# Antibody side chains at a helix-and-strand site on NapD

Let's begin with a glutamate. It sits on a helix of our target, the chaperone NapD from Hyphomicrobiales, about one turn from an arginine, so an approaching antibody meets opposite charges side by side.

Here is the target: MTKSDTGVCGTNVCGVLVHALPARADEIARALEAIPGSELHAVLDGGRLIVTLEDTDTATALSGLETIHRTPGVVAAALVYHGFDPDRGPAAPHVMEA

And here is our starting antibody Fv: VH: QVQLQESGPGLVKPSETLSLTCTVSGFSVSYLDWHWVRQAPGKGLEWLGVIDKDGDIKYNTPFTSRLTISVDTSKNQFSLKLSSVTAADTAVYYCARELLTYFSHWGQGTLVTVSS VL: EIVLTQSPDFQSVTPKEKVTITCRASQSVSDYLHWYQQKPDQSPKLLIKHASQRASGIPSRFSGSGSGTDFTLTINSLEAEDAATYYCQQIDDGPATFGQGTKLEIK

Folding the sequences together gives this model.
């Protein structure tokens, strides 16, 4: 993790692979969209959800990850990206299943 | 980052087939649903059709007889063919990715002009 | 087909004023109603998803509300960069449909 410019909190984005109960995947995905700093990127088969988290003025990416873990129906959540800035370093590898 | 880019001829003669390809990078076209939307000059957005993650296709009713949507997973692309075009088909054509009923990503659009 | 009707079609507004745009659906779409901003010669940009959730990177002056058939997009303190055409969209039943658009200009 590098210490980037003054926008580190605003540009510090973590990728999260979420395993949710498959029958409730869309419901859980919508709940995750409401987390401050979150962005939903995909809802995949088998209840897999791809989310990114970033710092906001009021919440950290790490607090967002805690909220994901505590969301009813989330079985597991794992960091797959850890900090990136497309203007300042090598692009993080794409970790999403192909 | 997910990016979509339309490509194809910008000029098509009347009665011929308009053919466009959307190239997707940063995400596999095998997941989620992929749409075509167009916008005639000075007009609103018009939905054309979708190919879903299972390969099933739906077309907007007026286009059912003229429109073909397909996917090429080996190139990570999906495509549009619109046959028997007229001047009314002149528009900017967008490809878009659907996530939970909203369009999360759009291509930058490509203008196709139908003229003699 | 679900028809989305926006109001107004056009509005000229003064900076820092509050702007309200409405979208009415011909049948209930629950909260599956989304808002986009489109500037000249650009692709549409997602503003609000699921009636009330701001998309990533959207300023807090934008907000959405409503459920069922009646929806509102609000710009609480208009800025010059907000001059654009705004569209509502749904896909909950049948084909995806868009409202006809609302064009905002700055006085």

Nothing here is measured in a lab: the structures are predicted, and every outcome is judged by computation. H: marks the antibody's heavy chain, L: marks its light chain, and target residues have no prefix. Numbering runs sequentially along each chain and follows no antibody scheme.

Our glutamate is Glu33, met at the start by L:Lys49, L:His50 and H:Tyr102. It shares the helical side of the site with Asp26, Ala29 and the arginine, Arg30. The strand side comprises Glu39 through Asp45, plus Arg48. There, H:Leu99 lies against Leu40, His41 and Ala42, and H:Arg97 hydrogen-bonds to the His41 backbone. H:Leu100 spans both sides.

Each round applies its swaps to the parent sequence, meaning the best design so far.

## Round 1: L:Y32D

The binder with L:Y32D is predicted to outbind the parent sequence. In CDR-L1, the tyrosine rests against the target's Arg30, whereas the aspartate forms a salt bridge with it. Neighbouring L:Asp31 already does the same, so the arginine now faces a small acidic patch, which plausibly suits its charge better than an aromatic ring does. Arg30 also picks up a hydrogen bond from L:His50 and contact with H:Leu100. We carry this swap forward.

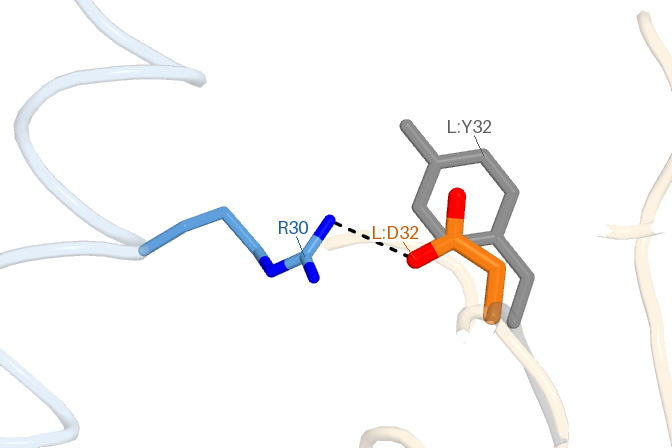
Here is L:Y32D beside Arg30, with the old side chain in gray, the new one in orange and the target in blue. Only one of the repeated predictions is pictured each time, with dashes for its possible hydrogen bonds; the description keeps to bonds found in a majority of the models.

## Round 2: H:Y31E

Next to the parent sequence, the H:Y31E variant is expected to bind the target better. This CDR-H1 position keeps its contact with Leu44, and the glutamate adds a hydrogen bond to the backbone of Asp45. A carboxylate is a good partner for a backbone amide, which may explain the gain. Elsewhere, H:Phe27 reaches Leu44 and L:Ser56 hydrogen-bonds to Glu39. The glutamate joins the parent sequence.

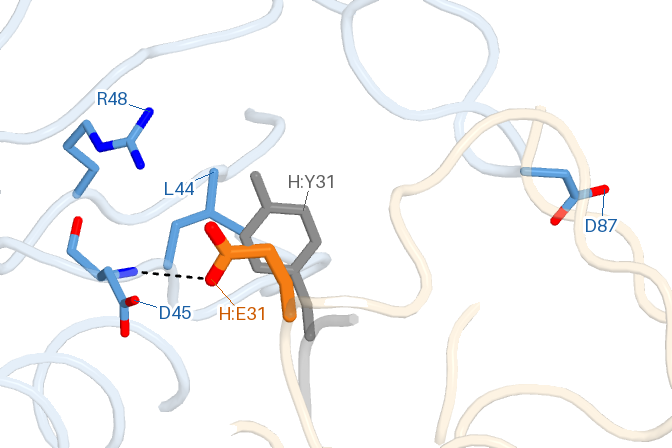
H:Y31E appears with the target's Leu44, Asp45 and Arg48.

## Round 3: L:K49M

We assess L:K49M, and in the prediction the binder falls far short of the parent sequence. Although it belongs to the framework, this lysine lies against Glu33 and forms a salt bridge with it. Methionine offers similar length without the charge, and the antibody can no longer be placed reliably on the target. The charge seems to be what matters, and we keep the lysine.

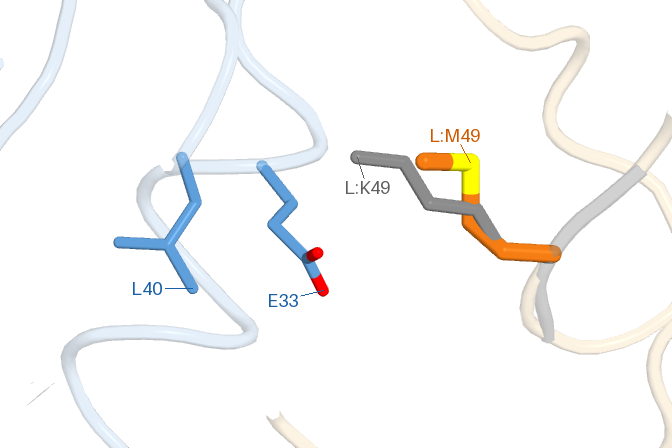
The L:K49M variant is laid onto the earlier pose, near the target's Glu33 and Leu40.

## Round 4: H:L99G

So, H:L99G versus the parent sequence: the variant's modelled binding is far weaker. This CDR-H3 leucine covers Leu40, His41 and Ala42 on the strand, and with glycine no trustworthy pose emerges. Glycine removes the nonpolar surface and also makes a loop more flexible, so either effect could contribute. The leucine stays.

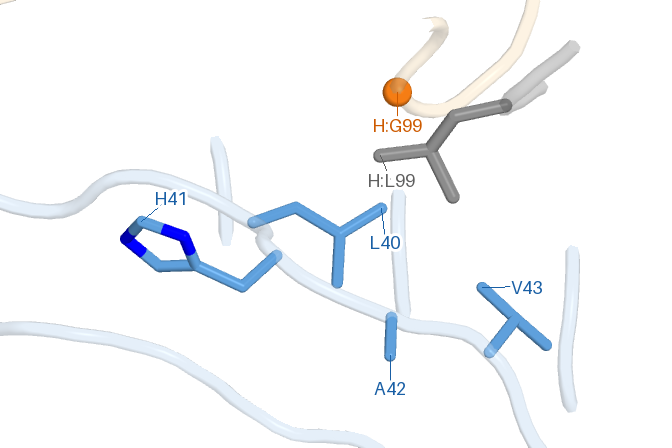
H:L99G is shown with the target's Leu40 through Val43.

## Round 5: H:E31F

The outcome of H:E31F is a large loss of predicted binding. Phenylalanine touches Leu44 and Asp45, but its ring cannot make the glutamate's hydrogen bond to the Asp45 backbone. Recall that tyrosine also ranks below glutamate here. Together, the results suggest that this spot prefers a flexible, acidic side chain to an aromatic one. We keep the glutamate.

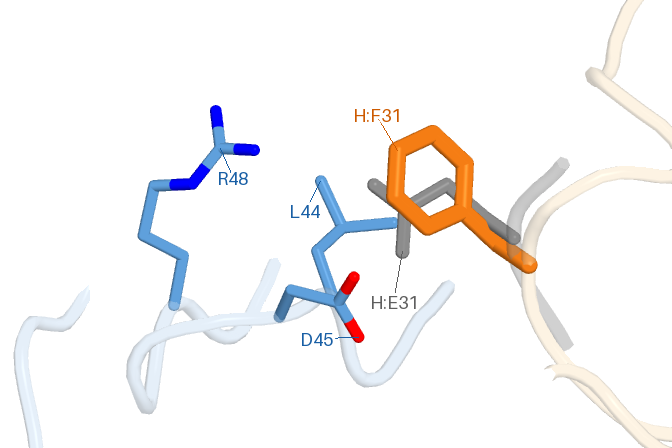
H:E31F sits beside the target's Leu44, Asp45 and Arg48.

## Round 6: H:L99G + H:L100A

The binder with H:L99G + H:L100A is computed to underperform the parent sequence. In the parent, H:Leu99 covers the strand, while H:Leu100 reaches from Asp26, Ala29 and Arg30 across to Leu40 and Val43. With both shortened, the antibody takes a different pose: the glycine only grazes Arg30 and Glu33, and the alanine meets Glu33 and Ala34. The loss is milder than with H:L99G alone, perhaps because this other pose is available. Neither swap is kept.

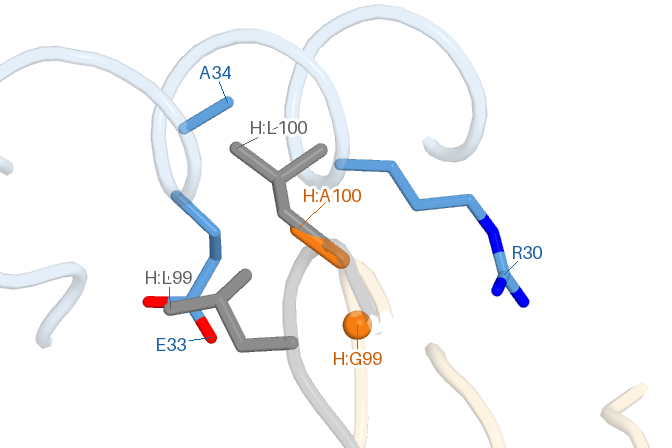
For H:L99G + H:L100A, the old binder is laid onto the new pose by the target's Arg30, Glu33 and Ala34.

## Round 7: H:W34L + H:D54S

Next to the parent sequence, the H:W34L + H:D54S variant is predicted to bind better. These positions lie in CDR-H1 and CDR-H2 respectively, and neither touches the target consistently, before or after. The pose shifts, though, and H:Lys53 gains a hydrogen bond to the Val43 backbone. The benefit may be indirect, arising from how the loops settle, and we cannot tell which swap is responsible. Both go forward.

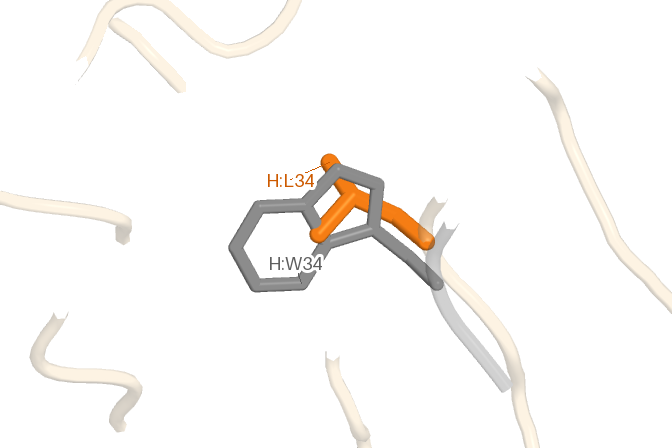
H:W34L is shown with no target residue close enough to draw.

## Round 8: L:S56Y

We assess L:S56Y, and the modelled binder performs much like the parent sequence. By now, this CDR-L2 serine only brushes Glu39. Tyrosine lies against both Glu39 and Glu54, and hydrogen-bonds to the latter. Notice that the added contacts bring no clear benefit, and nothing about them tells us why. We stay with serine.

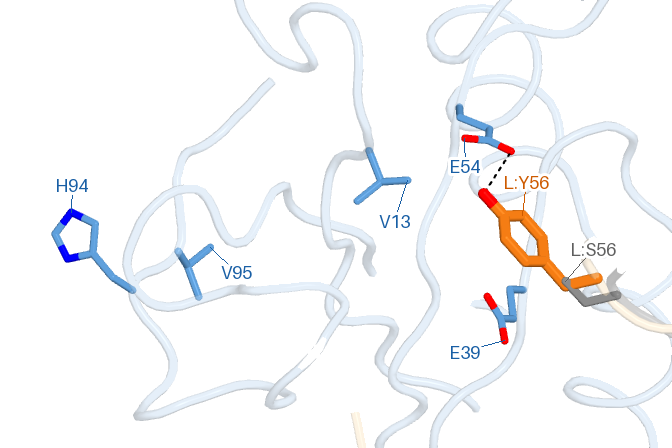
L:S56Y appears among target residues including Glu39 and Glu54.

## Round 9: H:L99G

So, H:L99G again, now versus the updated parent sequence: the variant is expected to bind far more weakly. Once more, removing the side chain that covers Leu40, His41 and Ala42 leaves no dependable pose. The swaps from round 7 have apparently not eased the need for this leucine, and we retain it.

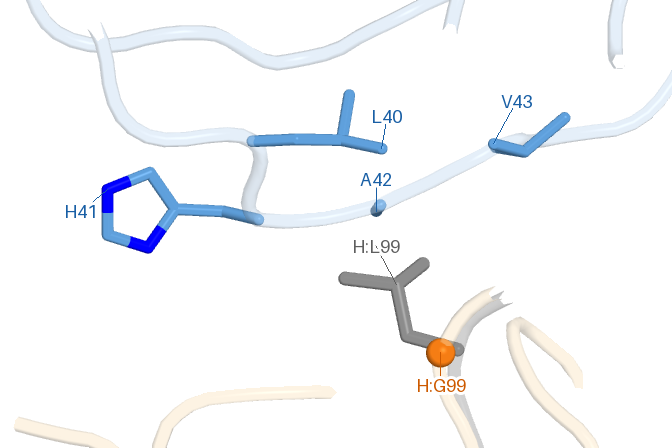
The H:L99G variant is laid onto the earlier pose along the target's Leu40 through Val43.

## Round 10: H:L100A + L:S30D

The outcome of H:L100A + L:S30D is a large loss of computed binding. Where H:Leu100 fits between helix and strand, alanine just skims Glu33 and Leu40. The CDR-L1 position makes no lasting target contact as either serine or aspartate. Lost leucine packing is therefore the likelier cause, although the paired swaps don't isolate it. We take neither.

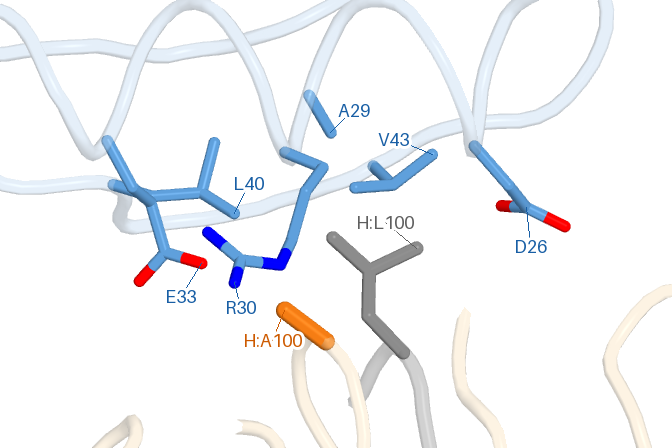
H:L100A is shown with the target's Asp26, Ala29, Arg30, Glu33, Leu40 and Val43.

## Round 11: L:S56R

The binder with L:S56R roughly matches the parent sequence in predicted binding. Arginine turns the serine's glancing contact with Glu39 into close packing and a salt bridge. An exposed ion pair often gains little over contact with water, and that may be the case here. With tyrosine also making little difference, this position looks tolerant. The serine remains.

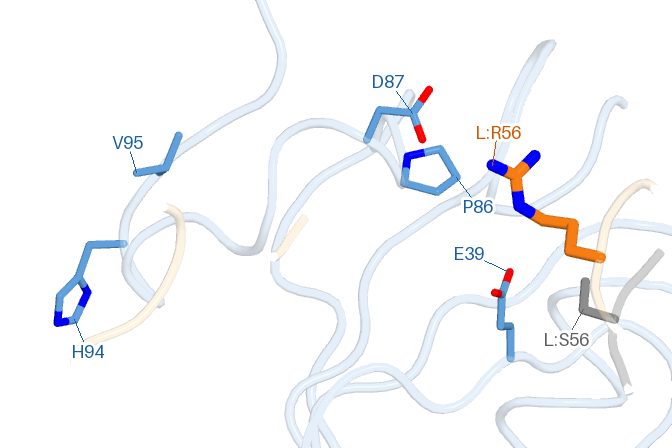
L:S56R appears among target residues including Glu39, Asp87 and His94.

## Round 12: H:L99A

Next to the parent sequence, the H:L99A variant is modelled to bind far worse. As with glycine, no convincing pose is found. Alanine does not loosen a backbone as glycine does, so flexibility alone is an unlikely explanation. The common factor appears to be the loss of leucine's bulk against Leu40, His41 and Ala42. The parent sequence stands.

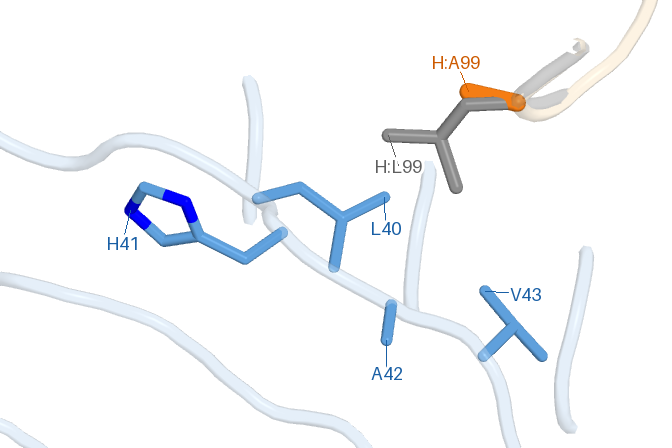
The H:L99A variant is laid onto the earlier pose beside the target's Leu40 through Val43.

## Round 13: H:E98R

We assess H:E98R, and the binder is predicted to outperform the parent sequence. This CDR-H3 residue has no stable contact with the target in either form, so the contacts don't explain the result. Reversing its charge might suit a site with several acidic residues, or might steady the loop, but both ideas are conjecture. We carry the arginine forward.

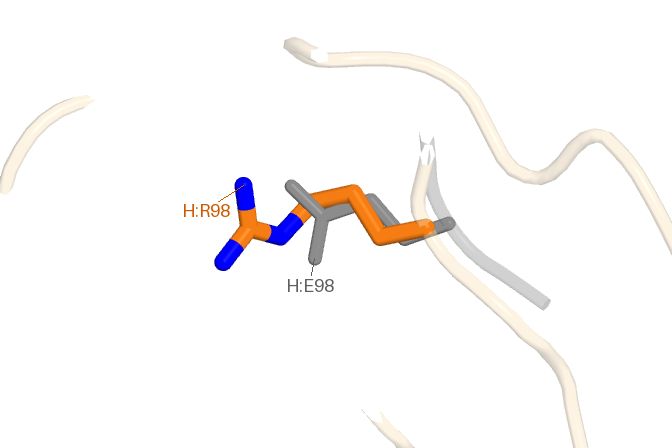
H:E98R is shown without target residues, as none lies close enough.

## Round 14: L:H50Q

So, L:H50Q versus the parent sequence: the variant's computed binding is weaker. In CDR-L2, the histidine leans on Arg30 while hydrogen-bonding to Glu33. Glutamine preserves the hydrogen bond but loses the Arg30 contact, and the pose shifts. The flat, polar ring probably helps by serving both helix residues at once. We keep the histidine.

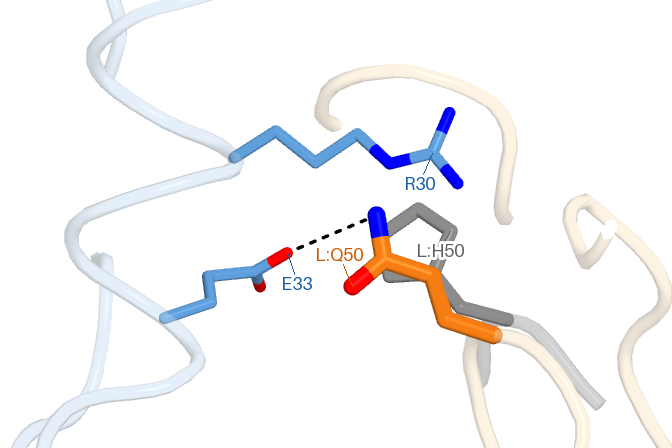
L:H50Q sits next to the target's Arg30 and Glu33.

## Round 15: H:R97L + H:Y102N

The outcome of H:R97L + H:Y102N is a steep drop in expected binding. Both swaps lie in CDR-H3. Leucine's side chain cannot make the arginine's hydrogen bond to the His41 backbone, and the shorter asparagine gives up the tyrosine's packing and hydrogen bond with Glu33. Each now hardly reaches its partner. The pose shifts, and H:Phe27 gains contact with Ile50. Either swap, or both, could account for the drop, and neither is kept.

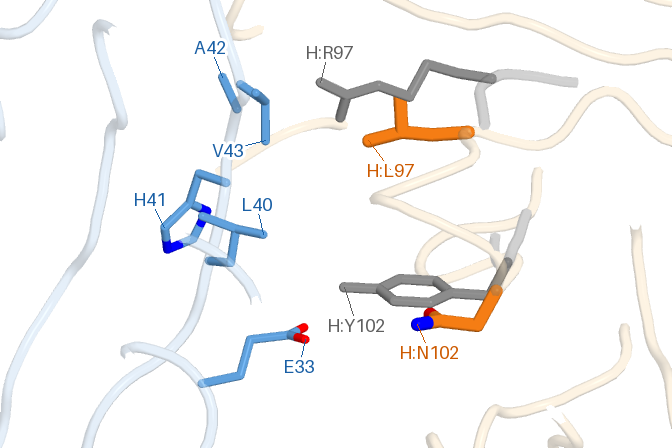
H:R97L + H:Y102N is shown with the target's Glu33 and Leu40 through Val43.

## What NapD wants from a binder

The top-ranked design carries L:Y32D + H:Y31E + H:W34L + H:D54S + H:E98R. It is predicted to bind far better than the start, and its interface is modelled with confidence.

Here is its sequence: VH: QVQLQESGPGLVKPSETLSLTCTVSGFSVSELDLHWVRQAPGKGLEWLGVIDKSGDIKYNTPFTSRLTISVDTSKNQFSLKLSSVTAADTAVYYCARRLLTYFSHWGQGTLVTVSS VL: EIVLTQSPDFQSVTPKEKVTITCRASQSVSDDLHWYQQKPDQSPKLLIKHASQRASGIPSRFSGSGSGTDFTLTINSLEAEDAATYYCQQIDDGPATFGQGTKLEIK

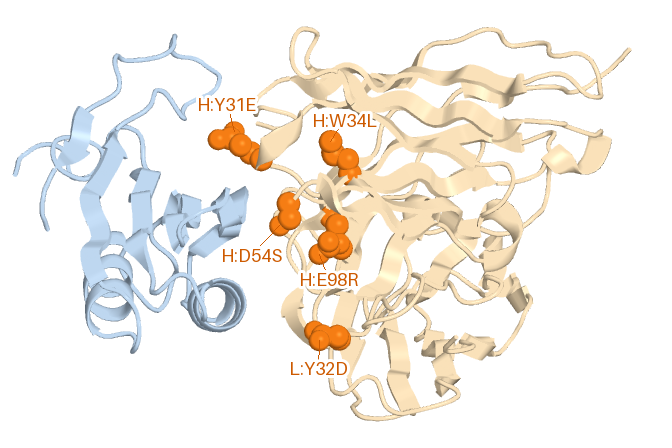
The whole complex shows the target in pale blue and the binder in pale orange, with side chains that differ from the start as orange spheres.

On the helix, the predictions favor matching each charge. Arg30 takes the acidic pair L:Asp31 and L:Asp32, while Glu33 takes the positive L:Lys49, with hydrogen bonds from H:Tyr102 and L:His50. The histidine ring also rests against Arg30.

On the strand, they favor nonpolar bulk at H:Leu99, with H:Leu100 bridging to the helix and H:Phe27 covering Ala42 and Leu44. H:Arg97 supplies a long hydrogen-bond donor for the His41 backbone. Beside Leu44, H:Glu31 is preferred to the aromatics tried, although its hydrogen bond to Asp45 does not persist in the final model. Away from direct contact, the predictions favor H:Arg98 and the pairing of H:Leu34 with H:Ser54.

They argue against shrinking H:Leu99, removing the charge of L:Lys49 or trading L:His50 for glutamine. On the evidence of paired swaps only, they also favor leaving H:Leu100, H:Arg97 and H:Tyr102 intact. And they offer little reward for building extra contacts out from L:Ser56.